# Editing a minibinder against ribosomal silencing factor RsfS

Target, RsfS: MTATNHALQLAKAAADAAEEKIAERVTAIDVSDQMPLTDVFVIASAPSERQIGAIVDEVEDRLRELGSKPIRREGERDGRWVLIDFGDIIVHIQHEDEREYYALERLWKDCPEIDLTAIESPARPGASSSPDGSDGSDGSDGSGATP

Starting binder, 67 residues: DREEKMYRKLFRFLVSKALRLLKRNSGDPVAAAEFLRKLDELVNSDDKVTEAKVKELLKIMKDYANQ

A model of the two together, with the target as the first chain:
């Protein structure tokens, strides 16, 4: 059993989103032989909770453009560990320290890794005109005053 | 303990997928009843949630999907 083309397109879009927000070690694993209902597990990490939140936001935006919305979420969006069920794929974003300690990829060691460089990025509506300045719009995430 | 907390979150997440699989793939009521029994037993066990428990859940789901 192998991941469908639709799942691969979603996985590539999620990976592109993560890389745009400078995620670390974006990995996609074909879990279709081991997990029903889900074809691809996309894993990425980042060095801060703020960056994790930015990655999650961008992944959700990119997948929404492809008609895919979250079914279920575990963890906090700007916490250290977030798991999002998009149906055909699952996206896992975590702090890089957590990734090194737990080696989550070990769970999927018998599953083939997907070569994301071999997959063409899905077209985005109006995408090629948007190198958006890079300095995040929500730079105030560090405000500890959210009573 | 952080490792167990991670596996607990993943386990809960996968139980949700398992219940969704049950709803979708219910054409054999005997198989569905057995799947639910195994799932309930695993969910209610007192065991720590470890990699092994997560793998057991995945195996139960895969076996059911292949029926």
């Amino acid at each position: 059993m192998t991941a469908t083309n639709h799942a691969l397109q979603l996985a590539k879009a999620a990976a592109d989103a993560a890389e745009e927000k400078i995620a670390e070690r974006v990995t996609a694993i074909d879990v279709s032989d081991q997990m029903p209902l889900t074809d691809v597990f996309v894993i990425a990490s980042a060095p801060s909770e703020r960056q994790i939140g930015a990655i999650v936001d961008e992944v959700e935006d990119r997948l929404r453009e492809l008609g895919s919305k979250p079914i279920r979420r575990e963890g906090e969006r700007d916490g250290r560990w977030v798991l999002i069920d998009f149906g055909d794929i699952i996206v896992h974003i975590q702090h890089e320290d957590e990734r090194e300690y737990y080696a989550l990829e070990r769970l999927w060691k018998d599953c083939p890794e997907i070569d994301l460089t071999a997959i063409e990025s899905p077209a985005r509506p109006g995408a090629s005109s948007s190198p958006d300045g890079s300095d995040g719009s929500d730079g105030s995430d560090g405000s500890g005053a959210t009573p | 303990d952080r490792e167990e907390k991670m596996y607990r979150k993943l386990f809960r997440f996968l139980v949700s997928k398992a219940l969704r699989l049950l709803k979708r793939n219910s054409g054999d009521p005997v198989a569905a009843a057995e799947f639910l029994r195994k799932l309930d037993e695993l969910v209610n066990s007192d065991d720590k949630v470890t990699e092994a428990k997560v793998k057991e859940l995945l195996k139960i789901m895969k076996d059911y999907a292949n029926q």

The binder meets RsfS through helices 1 and 3. Helix 1 crosses target strands bearing Arg72, Glu74, Trp81, Leu83 and Asp85, while helix 3 lies against target Leu107 and Trp108. Both reach the target loop running from Asp33 to Thr38.

All structures and binding changes here come from computation, not from laboratory measurement. Each variant is made from, and compared with, the best design so far, called the parent.

## 1. p.Glu51Asp

How does p.Glu51Asp rate as a change to predicted binding?

Result: Neutral, most likely, so the parent stays. In binder helix 3, Glu51 forms a salt bridge with target Arg106 and rests against Leu107. The shorter aspartate loses the bridge and only grazes Leu107, while binder Leu10 gains contact with target Trp81. The bridge appears dispensable.

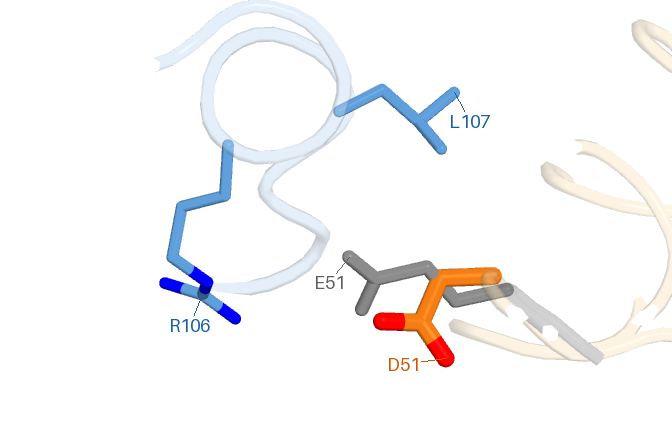
The p.Glu51Asp edit, old side chain gray and new orange, with target Arg106 and Leu107 in blue. Throughout, dashed lines are the polar contacts of just the one model drawn; a bond that most other predictions lack is treated as absent in the text.

## 2. p.Arg12Trp

Does p.Arg12Trp leave modelled binding better or worse than the parent's?

Result: Neither; it looks about equal, and the edit is dropped. Arg12, in binder helix 1, pairs with target Glu74 but sits near the positive Arg72. Tryptophan merely brushes Arg72, which binder Phe13 now contacts. Losing an attraction and a repulsion together may roughly cancel out.

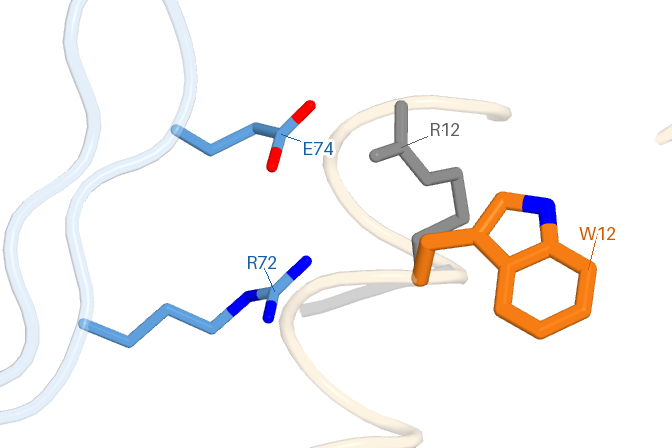
The p.Arg12Trp edit beside target Arg72 and Glu74.

## 3. p.Lys9Trp + p.Phe13Lys + p.Ser16Thr

What is the predicted outcome of p.Lys9Trp + p.Phe13Lys + p.Ser16Thr?

Result: Greatly impaired binding, so the parent stays. In the parent's helix 1, Lys9 lies against target Trp81, Ser16 against Arg72, and Phe13 across a strand surface including Leu83 and Ile90. The variant cannot be placed reliably, leaving its contacts unknown. Putting a charge on that nonpolar surface is a plausible cost, but no edit is isolated.

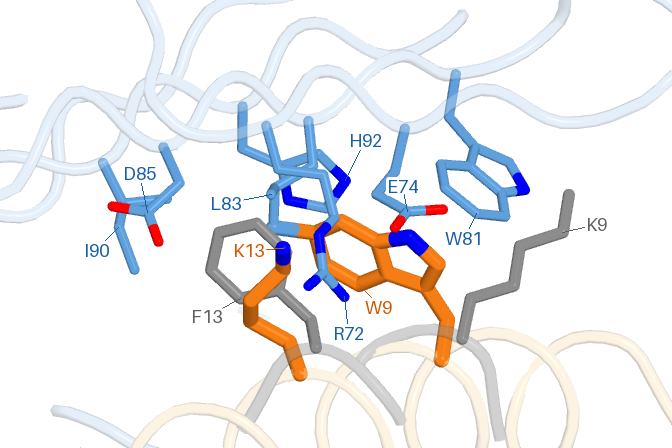
The p.Phe13Lys and p.Lys9Trp edits with target Glu74, Trp81, Leu83, Asp85 and Ile90.

## 4. p.Glu51Gln

Would you expect p.Glu51Gln to destabilise the complex?

Result: No, predicted stability stays about the same, and the parent is retained. Glutamine preserves the binder's contact with target Leu107 but lacks the charge for a salt bridge to Arg106. As with aspartate, losing that bridge seems to cost little.

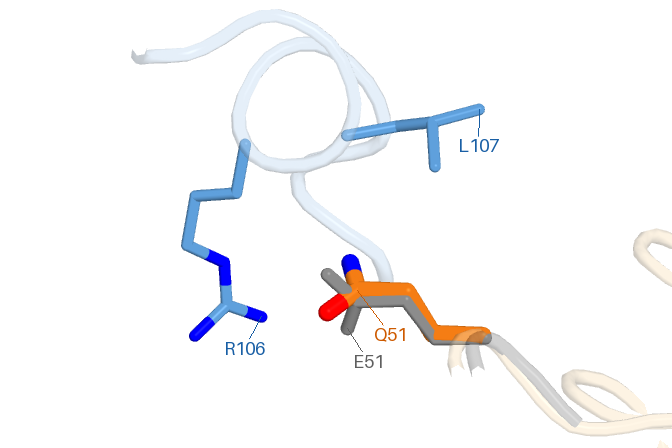
The p.Glu51Gln edit beside target Arg106 and Leu107.

## 5. p.Met6Ile + p.Lys17Leu + p.Met61Tyr

Does p.Met6Ile + p.Lys17Leu + p.Met61Tyr hurt predicted binding?

Result: Yes, it does, and the edits are dropped. The parent's Lys17, in helix 1, forms a salt bridge with target Asp85 and hydrogen bonds to Thr38 and the Gly87 backbone. A leucine side chain can do none of this. However, binder Met6 also touches target Trp81 and Tyr102, and binder Met61 touches target Pro36. With no dependable model of the new complex, any of the edits could be responsible.

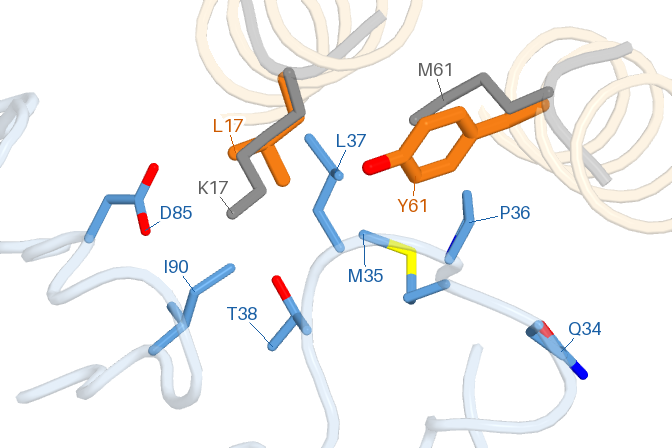
The p.Lys17Leu and p.Met61Tyr edits with target Met35, Pro36, Thr38 and Asp85.

## 6. p.Arg12Lys

Say the binder carries p.Arg12Lys. Gain, loss, or no real change in predicted binding?

Result: No real change, so the parent stays. Lysine still touches target Glu74, but without the salt bridge or the close approach to Arg72. Binder Glu3 and Met6 lose contact with target Tyr102, while Met6 picks up target Glu100. Position 12 again appears tolerant.

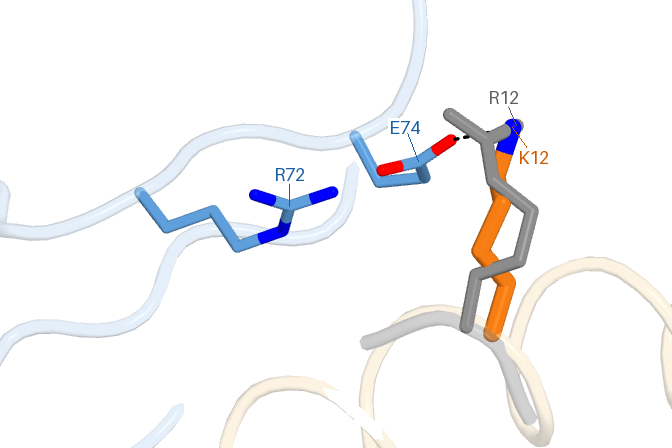
The p.Arg12Lys edit beside target Arg72 and Glu74.

## 7. p.Glu3Arg + p.Leu14His + p.Lys62Arg

How does p.Glu3Arg + p.Leu14His + p.Lys62Arg rate for computed binding?

Result: Harmful, most likely, and the parent is retained. Binder Glu3 and Lys62 originally form salt bridges with target Arg106 and Asp33, respectively, and binder Leu14 rests on target Met35. The variant's placement is uncertain. Reversing the charge facing Arg106 or setting a polar ring against Met35 could each hurt, but the edits' effects cannot be separated.

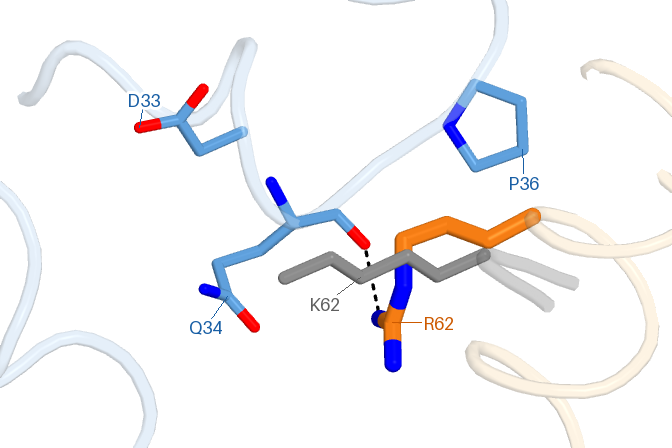
The p.Lys62Arg edit with target Asp33, Gln34 and Pro36.

## 8. p.Lys17Leu + p.Arg20His + p.Glu51Trp

Does p.Lys17Leu + p.Arg20His + p.Glu51Trp leave predicted binding better or worse?

Result: Far worse, so the edits are dropped. They replace the binder's polar link to target Thr38, Asp85 and Gly87, its arginine against Ile71, and its glutamate facing Arg106. No reliable arrangement emerges. Losing binder Lys17 is again a suspect, although position 51's tolerance of modest edits need not extend to bulky tryptophan.

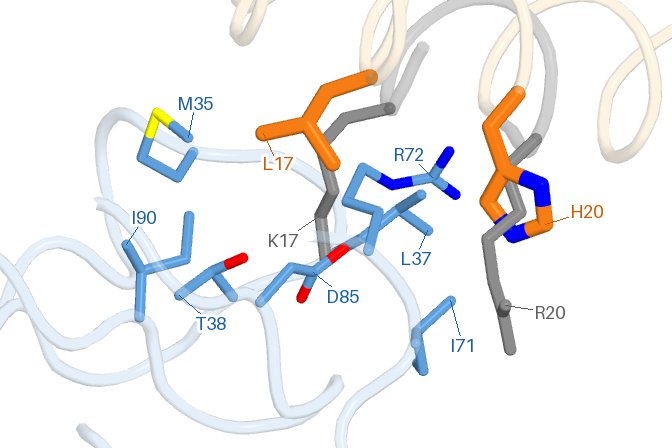
The p.Lys17Leu and p.Arg20His edits with target Thr38, Ile71, Arg72 and Asp85.

## 9. p.Lys55Gln

How would you characterise the modelled outcome of p.Lys55Gln?

Result: Essentially unchanged binding is predicted, and the parent stays. Lys55, in binder helix 3, leans on target Leu107 near the positive Lys109. Glutamine keeps the contact and removes the like-charge pairing, while binder Arg2 loses its salt bridge to target Glu98. Any relief from repulsion seems small or offset.

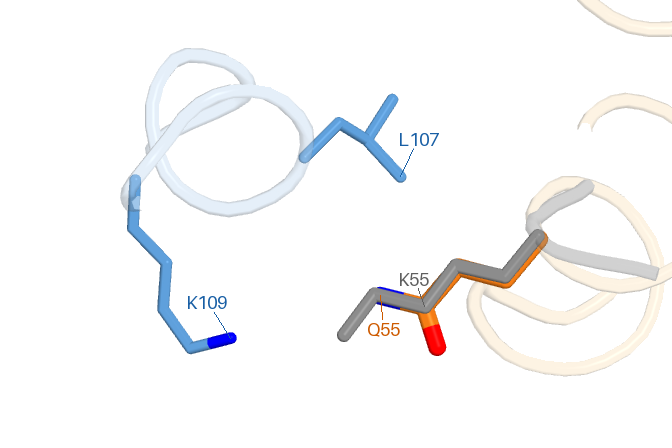
The p.Lys55Gln edit beside target Leu107 and Lys109.

## 10. p.Leu10Phe

Would you expect p.Leu10Phe to destabilise the complex?

Result: No, the complex is predicted to be stabilised, and this variant becomes the parent. Leu10, in binder helix 1, only skims the target. Phenylalanine reaches a hydrophobic pocket formed by target Phe41, Leu83, Leu104, Leu107 and Trp108. The larger ring probably fills space that leucine leaves open, outweighing the loss of binder Lys17's hydrogen bond to target Gly87.

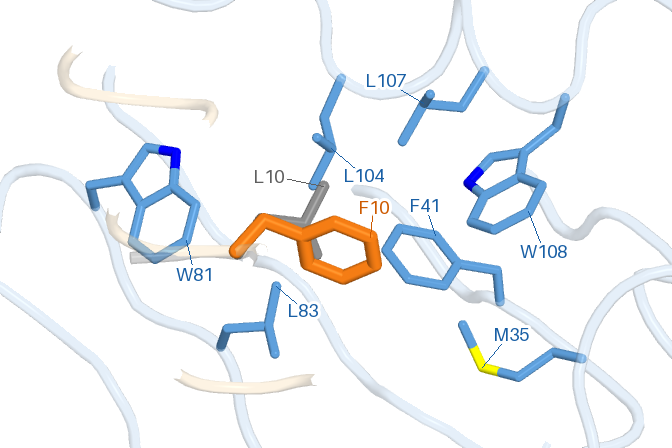
The p.Leu10Phe edit with target Phe41, Leu83, Leu104, Leu107 and Trp108.

## 11. p.Leu58Phe + p.Met61Leu + p.Lys62Tyr

Does p.Leu58Phe + p.Met61Leu + p.Lys62Tyr hurt modelled binding?

Result: Yes, severely, so the parent stays. In binder helix 3, Phe58 keeps leucine's contact with target Trp108 and adds Met35 and Leu107. Binder Leu61 largely lets go of target Pro36, and binder Tyr62 settles against that proline, giving up lysine's salt bridge and backbone hydrogen bond to target Asp33. A looser hold on the loop or crowding at position 58 could explain the loss.

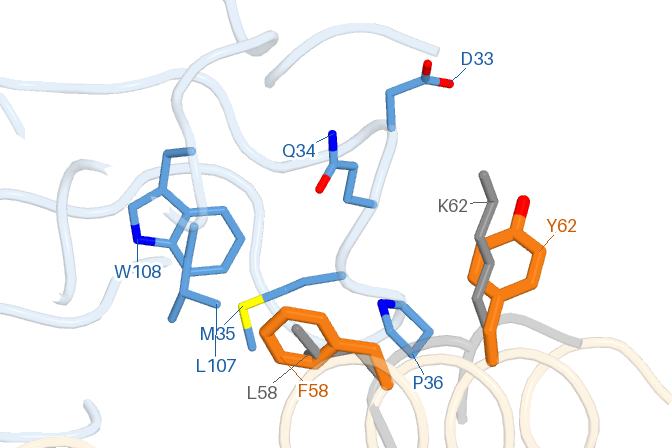
The p.Leu58Phe and p.Lys62Tyr edits with target Asp33, Met35, Pro36, Leu107 and Trp108.

## 12. p.Tyr7Phe

Say the binder carries p.Tyr7Phe. Gain, loss, or no real change in computed binding?

Result: No real change, and the edit is dropped. Either ring in binder helix 1 rests on target Leu104, suggesting that the hydroxyl adds little. Binder Lys17 regains its hydrogen bond to target Gly87 without evident benefit.

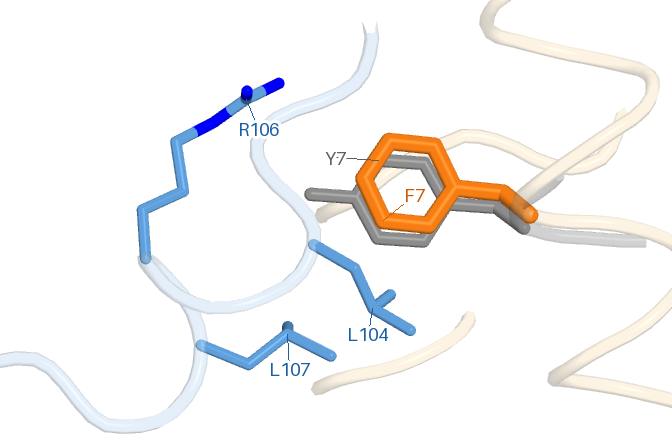
The p.Tyr7Phe edit with target Leu104, Arg106 and Leu107.

## 13. p.Phe10Tyr

How does p.Phe10Tyr rate as a change to predicted binding?

Result: Very harmful, most likely, so the parent keeps Phe10. Tyrosine touches the same pocket residues, but binder Arg2 and Glu3 lose contact with target Tyr102, and binder Tyr7 with target Leu104. Burying a hydroxyl without a hydrogen-bond partner is probably costly, and may displace the start of helix 1.

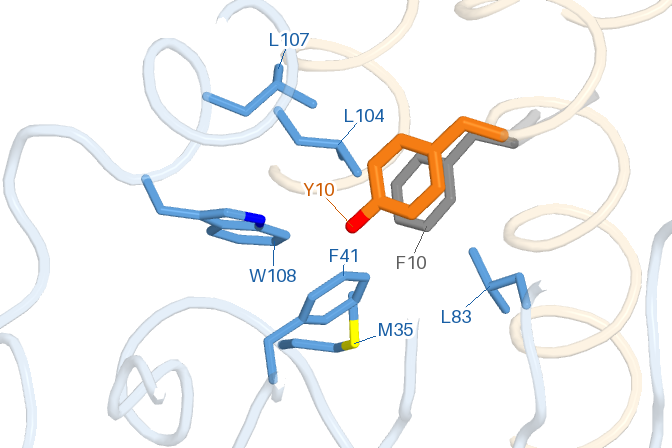
The p.Phe10Tyr edit with target Phe41, Leu83, Leu104, Leu107 and Trp108.

## 14. p.Leu58Asn

Does p.Leu58Asn leave modelled binding better or worse than the parent's?

Result: Far worse, and the edit is dropped. Leu58, in binder helix 3, sits against target Trp108, whereas polar asparagine scarcely reaches Gln34, Met35 or Trp108. Salt bridges from binder Glu3 to target Arg106 and from binder Lys62 to target Asp33 also disappear. This position appears to need a nonpolar side chain covering the tryptophan.

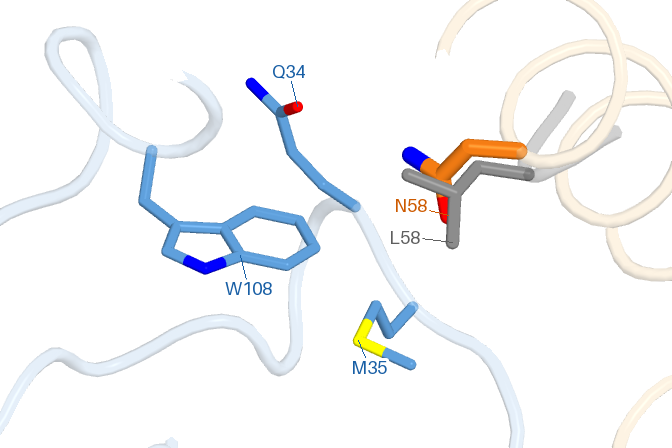
The p.Leu58Asn edit with target Gln34, Met35 and Trp108.

## 15. p.Lys5Glu + p.Phe13Leu + p.Lys55Arg

What is the predicted outcome of p.Lys5Glu + p.Phe13Leu + p.Lys55Arg?

Result: Improved binding, and all three edits pass into the new parent. Binder position 5 has no consistent target contact before or after. Binder Leu13 keeps phenylalanine's contacts with target Leu83 and Asp85 but leaves Ile90 and Glu74, and binder Lys9 and Arg12 now lie against that glutamate. Binder Arg55 stays on target Leu107 and adds a hydrogen bond to its backbone. The new bond or an easier fit of helix 1 may help, but neither is tested alone.

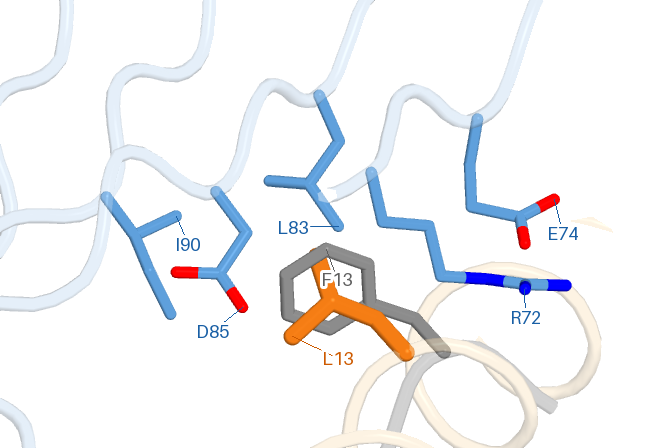
The p.Phe13Leu edit with target Arg72, Glu74, Leu83, Asp85 and Ile90.

## 16. p.Leu14Val + p.Ser16Arg + p.Lys17Leu

Would you expect p.Leu14Val + p.Ser16Arg + p.Lys17Leu to destabilise the complex?

Result: Yes, the modelled complex is likely destabilised, so the parent stays. In binder helix 1, the shorter Val14 hardly reaches target Met35, and Arg16 brings a positive charge against target Arg72, which serine only grazes. Binder Leu17 loses lysine's bonds to target Thr38, Asp85 and Gly87. Each change is a plausible cost, though their shares are unknown.

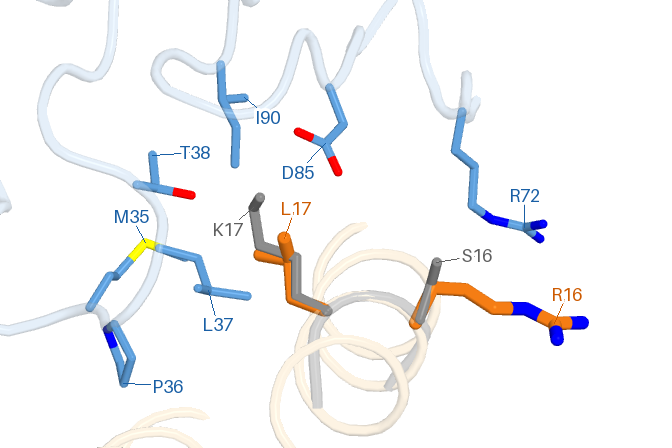
The p.Lys17Leu and p.Ser16Arg edits with target Met35, Thr38, Arg72 and Asp85.

## 17. p.Lys9Asp

Does p.Lys9Asp hurt predicted binding?

Result: No, it helps, and the edit is kept. Lys9, in binder helix 1, lies along target Glu74, Gly75 and Trp81. Aspartate accepts a hydrogen bond from Trp81, while binder Glu5 gains contact with that ring and binder Leu13 with target Ile90. These gains apparently outweigh placing a negative charge near Glu74, which alone would suggest the opposite outcome.

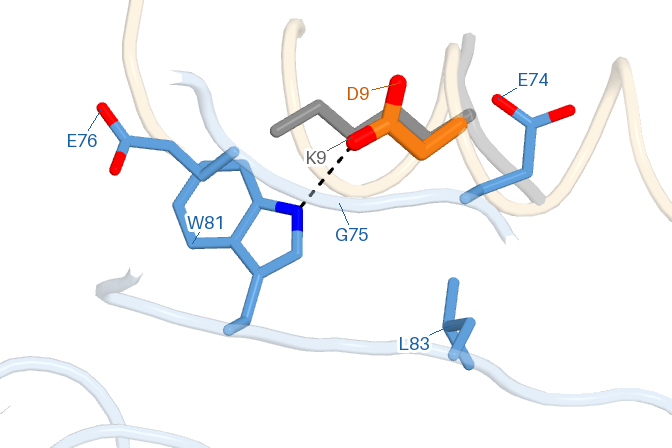
The p.Lys9Asp edit with target Glu74, Gly75 and Trp81.

## The final design

Variant 17 is the best overall, with far better predicted binding than the start. It carries p.Lys5Glu + p.Lys9Asp + p.Leu10Phe + p.Phe13Leu + p.Lys55Arg.

Final binder: DREEEMYRDFFRLLVSKALRLLKRNSGDPVAAAEFLRKLDELVNSDDKVTEAKVRELLKIMKDYANQ

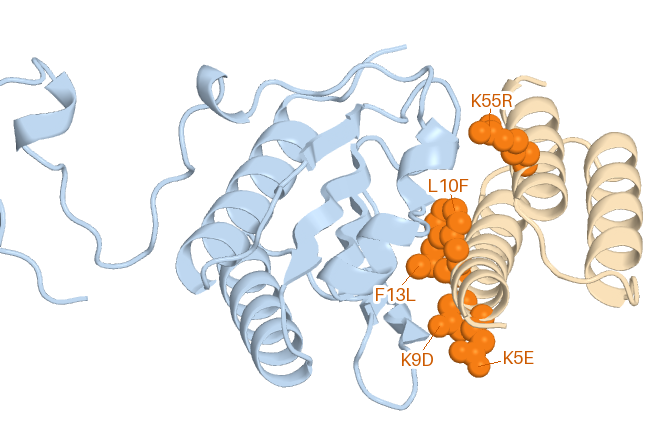
The whole final complex, target pale blue and binder pale orange, with side chains that differ from the start as orange spheres.

## What RsfS wants from a binder

The predictions favour a hydrophobic centre, with binder Phe10 in the pocket lined by target Phe41, Leu83, Leu104, Leu107 and Trp108, and binder Leu58 against Trp108. They argue strongly against added polarity here, whether tyrosine at 10 or asparagine at 58.

Around that centre, they favour binder Asp9 as a hydrogen-bond acceptor for target Trp81. Binder Leu13 on the target strands and Arg55 at the backbone of target Leu107 are supported only as a group with binder Glu5. Binder Lys17 seems worth keeping for its bonds to target Thr38 and Asp85: every variant with leucine there fares worse, though each carries other edits. Similarly indirect evidence cautions against positive charges at binder positions 3, 13 and 16, and against aromatic rings at 58 and 62 together.

Binder positions 7, 12 and 51 tolerate the single edits tried, so the predictions favour securing the nonpolar centre before adding peripheral salt bridges.